# Tuning a nanobody against the phosphocarrier protein HPr

The target was the phosphocarrier protein HPr from Eubacterium.

Target sequence: MIQIDHIISCIDGLHARPAAELANIASEYAIEVYINKDGKIANIKNITEVVGLCAKYGQKISILINGDNEKKSLKTIKKYIEEKL

Starting nanobody, numbered sequentially rather than by an antibody scheme: QWQLVESGGGLVQAGGSLRLSCTASGFTFSIFIMGWYRQTAGNEREWVAAIFPGGLTDYADSVKGRFTISRDNAKNTVYLQMNSLKPEDTAVYYCAAGDPYKRSSSLDADYWGQGTPVTVSS

All the structures and binding effects described here came from computational prediction, and none was measured in a laboratory.

## Step 1: D to H at position 58

Changing D to H at position 58, in the binder's CDR2, was predicted to weaken binding. The aspartate had made hydrogen bonds to target N36 and S62, two polar strand residues. Histidine is bulkier and lacks the negative charge, so it may have suited them poorly, although the variant could not be placed reliably on the target. The starting design remained the parent, the best design so far and the base for the next substitution.

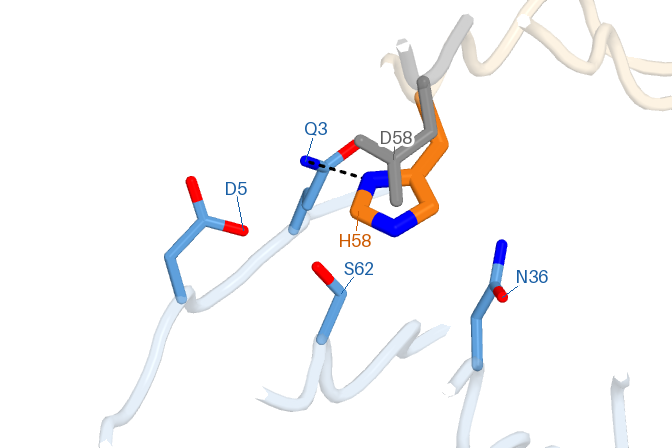
D to H at binder position 58, with the old side chain in gray, the new one in orange, and target Q3, D5, N36 and S62 in blue. In every panel, a dashed line is a polar contact in that particular model; a bond that most other predictions lack is treated as absent in the text.

## Step 2: R to Y at position 103

With R to Y at position 103, in CDR3, the nanobody was predicted to bind worse. The arginine had only grazed target N46, yet the variant had no dependable binding pose. So slight a contact did not explain the result, and the parent kept R103.

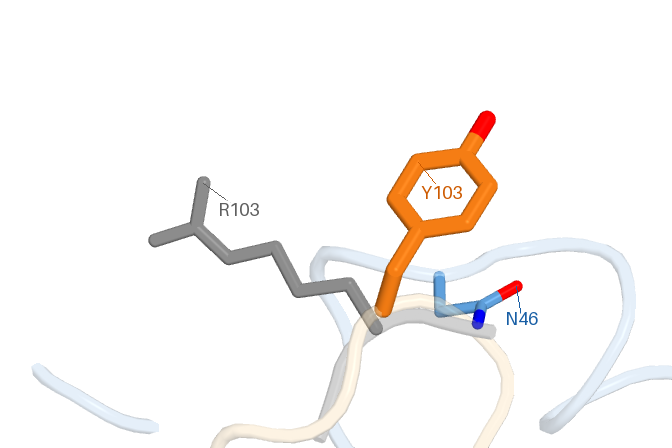
R to Y at binder position 103, shown with target N46.

## Step 3: S to Y at position 105

The substitution S to Y at position 105, also in CDR3, was predicted to be deleterious. Serine had made marginal contact with target N46 and E49. A large aromatic ring may have been hard for the loop to accommodate, but the variant's placement was too uncertain to tell. The serine stayed.

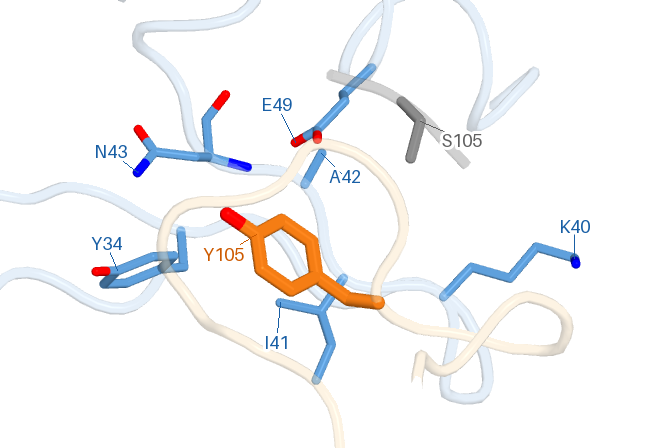
S to Y at binder position 105, with the variant laid onto the parent's pose beside target Y34, K40, I41, A42, N43 and E49.

## Step 4: D to T at position 58

The variant carrying D to T at position 58 was predicted to bind more weakly and was dropped. No trustworthy pose emerged for it. Threonine can form hydrogen bonds, but its short, neutral side chain probably could not reproduce those between the aspartate and target N36 and S62.

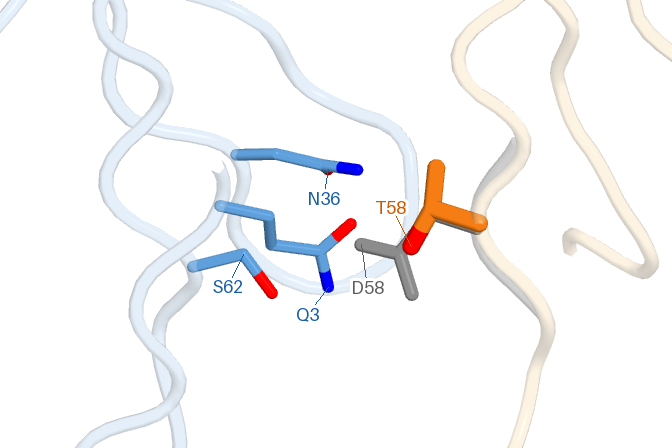
D to T at binder position 58, shown with target Q3, N36 and S62.

## Step 5: L to G at position 107

After L to G at position 107, in CDR3, the nanobody was predicted to bind better. Leucine had rested against target K40, A42, E49, G52 and L53. Glycine gave up that packing and instead formed a hydrogen bond between its own backbone and that of target I41. The binder's framework also gained contacts, with Y37 settling against target G39 and W47 against target N36.

Removing the side chain plausibly let the loop approach the target strand closely enough for the backbones to pair. This design became the parent.

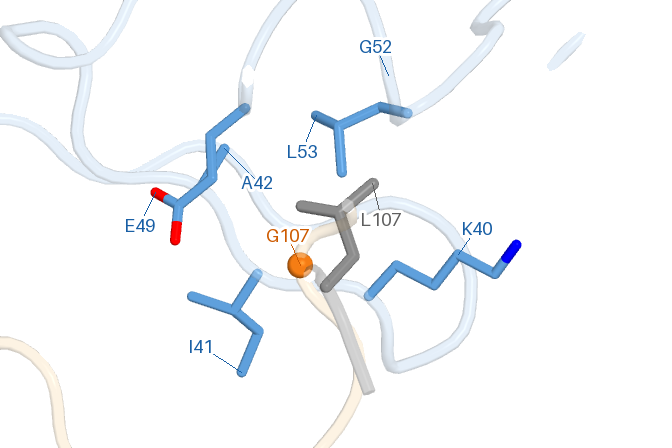
L to G at binder position 107, shown with target K40, I41, A42, E49, G52 and L53.

## Step 6: R to Y at position 103

On the new parent, R to Y at position 103 was predicted to be neutral. Here the arginine had hydrogen-bonded to the backbone of target I41 and leaned on E49, whereas tyrosine lay against target N46 and T48. Binder P100 gained a backbone hydrogen bond to target N43 and binder Y101 packed against target E32, but binder D58 lost a hydrogen bond to target Q3. The gains and losses may have cancelled, and the parent was retained.

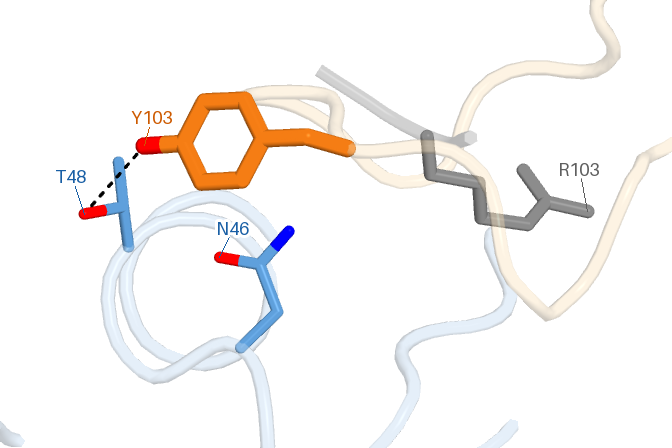
R to Y at binder position 103, with the old binder laid onto the new pose beside target N46 and T48.

## Step 7: P to I at position 100

Weaker binding was predicted for P to I at position 100, in CDR3. Both residues sat against target Y34, but binder Y37 lost its packing with target G39. Proline restricts the backbone, so it may have held a loop shape that isoleucine could not. The proline was kept.

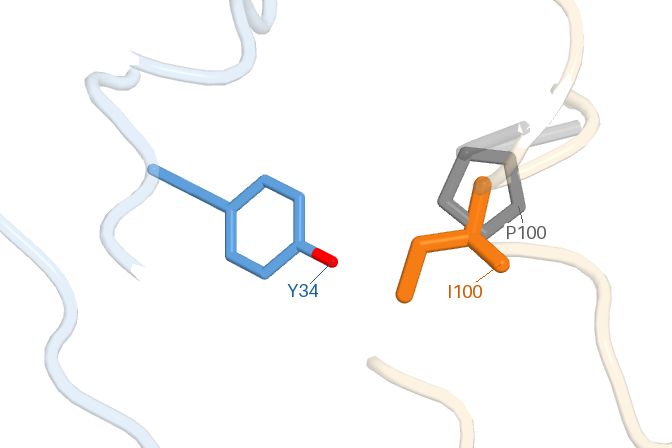
P to I at binder position 100, shown with target Y34.

## Step 8: D to T at position 108

Changing D to T at position 108, in CDR3, was predicted to be deleterious. The aspartate had formed a salt bridge with target K40. Threonine still touched that lysine but offered no opposite charge, which suggested that the charge pairing was what mattered. The parent stayed as it was.

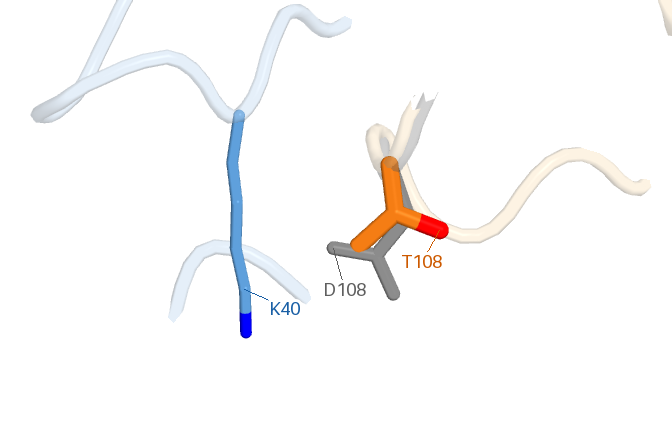
D to T at binder position 108, shown with target K40.

## Step 9: Y to R at position 101

The nanobody with Y to R at position 101, in CDR3, was predicted to bind worse and was set aside. Tyrosine had made a hydrogen bond to target E32. Arginine might seem a natural partner for a glutamate, but it found no consistent contact with the target. The more rigid ring probably positioned its polar group better.

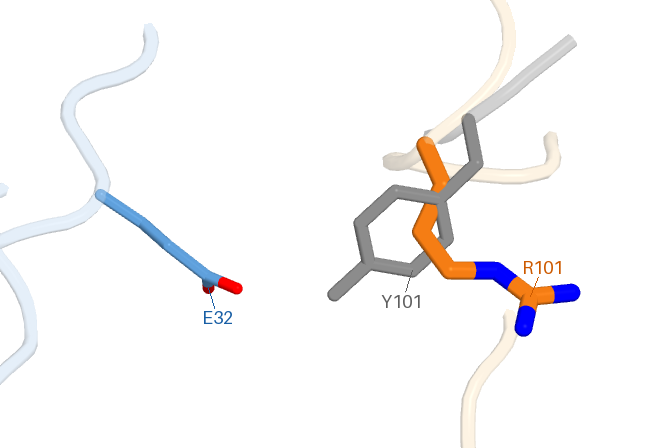
Y to R at binder position 101, shown with target E32.

## Step 10: S to G at position 106

Binding was predicted to be essentially unchanged by S to G at position 106, in CDR3. Serine had brushed target K40, E49, G52 and L53, and glycine brushed all of these but E49. The serine side chain apparently contributed little, but with no clear gain from removing it, the parent was kept.

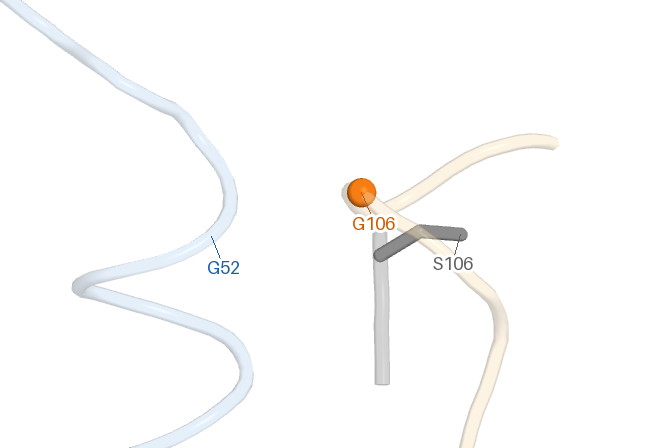
S to G at binder position 106, shown with target G52.

## Step 11: G to K at position 98

With G to K at position 98, in CDR3, the nanobody was predicted to bind much more tightly. Glycine had made no lasting contact with the target. Lysine lay against target I41 and formed a salt bridge with target E49, a helix residue, while binder P100 gained a backbone hydrogen bond to target N43.

Lysine seemed to suit the site in two ways, offering a hydrocarbon stem to the isoleucine and a positive tip to the glutamate. This design, carrying both K98 and G107, became the parent.

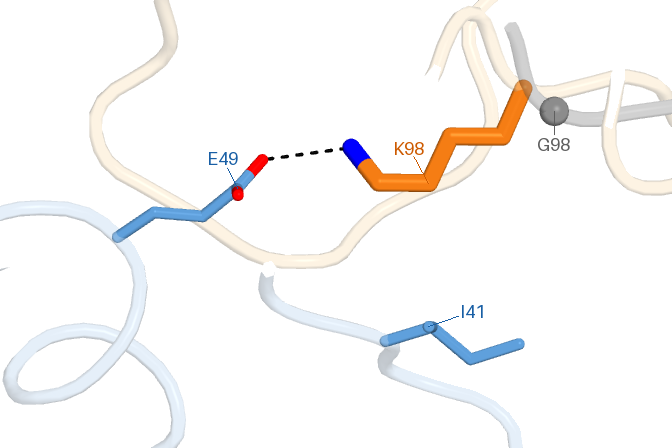
G to K at binder position 98, shown with target I41 and E49.

## Step 12: G to L at position 107

The reversal G to L at position 107 was predicted to be strongly deleterious. Leucine recovered its contacts with target K40, A42, E49, G52 and L53, but the backbone hydrogen bond to target I41 disappeared. Binder Y37 also lost its packing against target G39, and binder S104 its hydrogen bond to target E49. This supported the idea that a close backbone approach was worth more than leucine's packing, and G107 stayed.

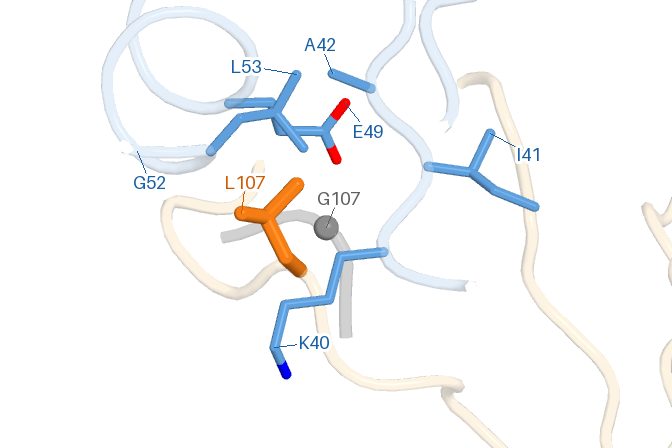
G to L at binder position 107, shown with target K40, I41, A42, E49, G52 and L53.

## Step 13: S to N at position 104

The variant with S to N at position 104, in CDR3, was predicted to bind more weakly. Serine had hydrogen-bonded to target N46 through its backbone and to target E49 through its side chain. Asparagine made neither bond and only skimmed the two residues, perhaps because its longer amide did not fit where the hydroxyl had. The parent kept S104.

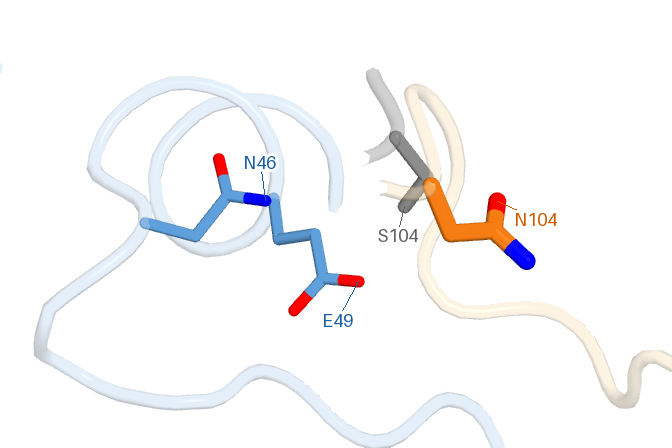
S to N at binder position 104, shown with target N46 and E49.

## Step 14: A to Y at position 50

Far worse binding was predicted for A to Y at position 50, in CDR2. Alanine had scarcely reached target I41, whereas tyrosine pressed against target G39 and I41 and hydrogen-bonded to the G39 backbone. These added contacts did not explain the loss, though crowding by the large ring was one possibility. The alanine was retained.

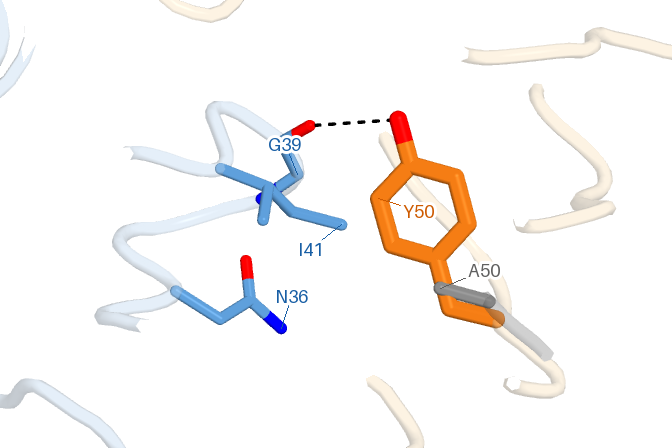
A to Y at binder position 50, shown with target N36, G39 and I41.

## Step 15: K to L at position 98

After K to L at position 98, the nanobody was predicted to bind much more weakly. The salt bridge to target E49 was gone, and leucine made only glancing contact with target I41. A shorter hydrophobic side chain thus seemed unable to replace lysine's combination of reach and charge. K98 remained in the parent.

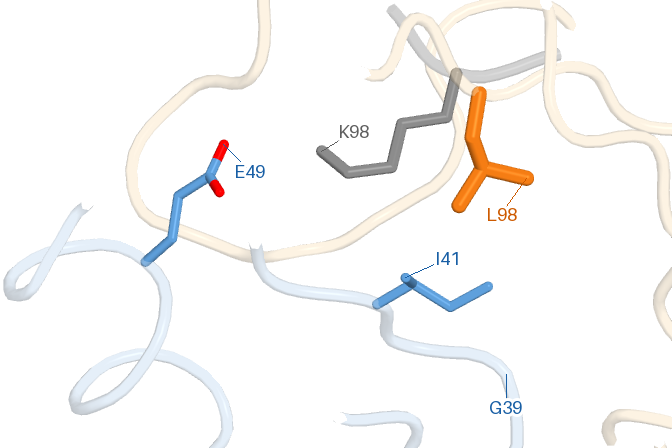
K to L at binder position 98, shown with target G39, I41 and E49.

## Step 16: S to I at position 106

The substitution S to I at position 106 was predicted to be highly deleterious and was discarded. In this parent, serine had just grazed target E49, and isoleucine made similarly faint contacts with target K40, E49, G52 and L53. Those contacts did not account for so large an effect. Branching close to the backbone may have disturbed the loop next to binder G107.

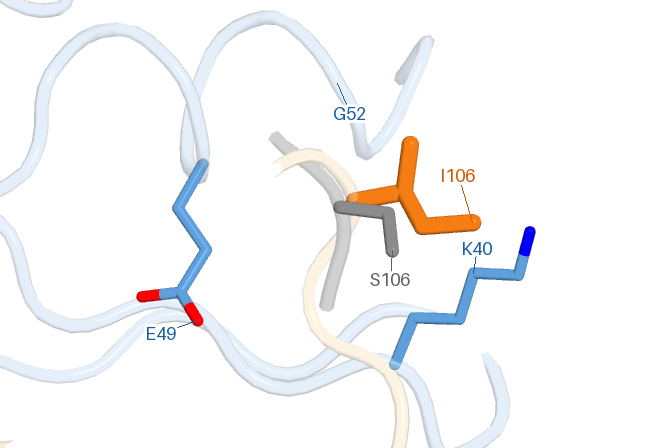
S to I at binder position 106, shown with target K40, E49 and G52.

## Step 17: S to L at position 106

With S to L at position 106, the nanobody was predicted to bind worse, so the serine stayed. Leucine traded a faint contact with target E49 for packing against target G52. Since glycine had been tolerated on the previous parent and both larger residues were unfavorable, this position appeared to prefer a small side chain.

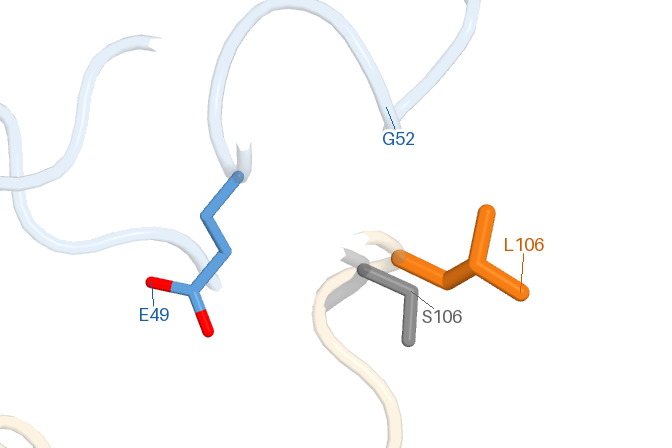
S to L at binder position 106, shown with target E49 and G52.

## Step 18: D to A at position 58

The variant carrying D to A at position 58 was predicted to bind far worse. In the parent, aspartate had hydrogen-bonded to target Q3, N36 and S62. Alanine kept only a light touch on N36, and binder Y37 lost its packing against target G39. Together with the histidine and threonine results, this pointed to the carboxylate as the hub of a polar network. D58 was kept.

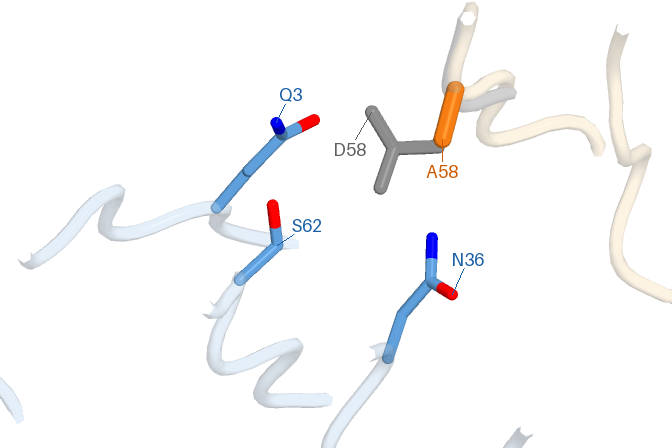
D to A at binder position 58, shown with target Q3, N36 and S62.

## Step 19: G to F at position 54

Changing G to F at position 54, in CDR2, was predicted to be neutral. Glycine had no stable target contact, and phenylalanine came to rest against target N66. Meanwhile, binder D58 ended up near the like charge of target D5. That repulsion may have offset the new packing, or the packing may have been worth little. The substitution was not carried forward.

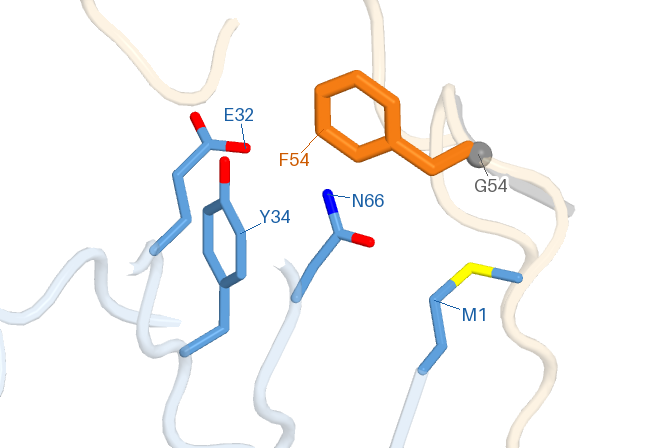
G to F at binder position 54, shown with target M1, E32, Y34 and N66.

## The final design

The best design was the one made in step 11, which combined L to G at position 107 with G to K at position 98. It was predicted to bind far better than the starting nanobody, and its interface was modelled with confidence.

Final sequence: QWQLVESGGGLVQAGGSLRLSCTASGFTFSIFIMGWYRQTAGNEREWVAAIFPGGLTDYADSVKGRFTISRDNAKNTVYLQMNSLKPEDTAVYYCAAKDPYKRSSSGDADYWGQGTPVTVSS

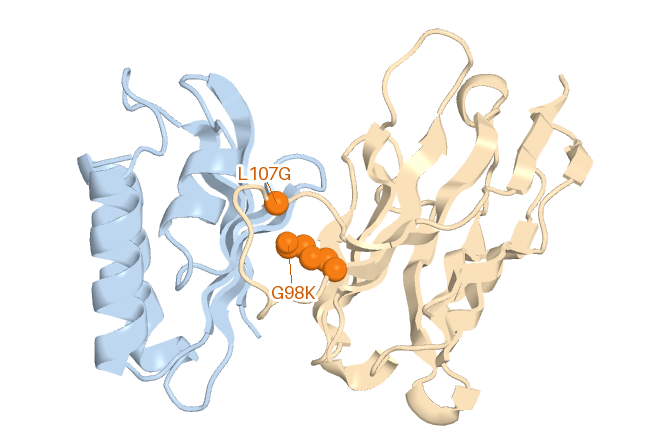
The whole final complex, with the target in pale blue, the binder in pale orange, and the side chains that differ from the start as orange spheres.

## What this target wants from a binder

The predictions favored a CDR3 fitted closely around target I41 and E49. That meant glycine at binder position 107, for backbone pairing with I41, and lysine at position 98, to lie against I41 and pair with the charge of E49. A small hydroxyl at binder position 104 gave E49 another partner.

Elsewhere, they favored aspartate at binder position 58 for target Q3, N36 and S62, aspartate at 108 for target K40, tyrosine at 101 for target E32, and proline at 100 against target Y34. Binder I33, F52 and L56 together covered a largely hydrophobic patch of target M1, Y34, I41 and L64. In the framework, Y37 and W47 met the target loop around G39, and D61 paired with target K60. Those six binder positions were never varied, so their importance was inferred from contacts alone.

The predictions disfavored bulky side chains at binder positions 50, 106 and 107, tyrosine at 105, and removal of the charges at 58, 98 and 108. Extra side-chain contact was an unreliable guide on this surface, where the modelled gains came with a backbone hydrogen bond and a well-placed charge.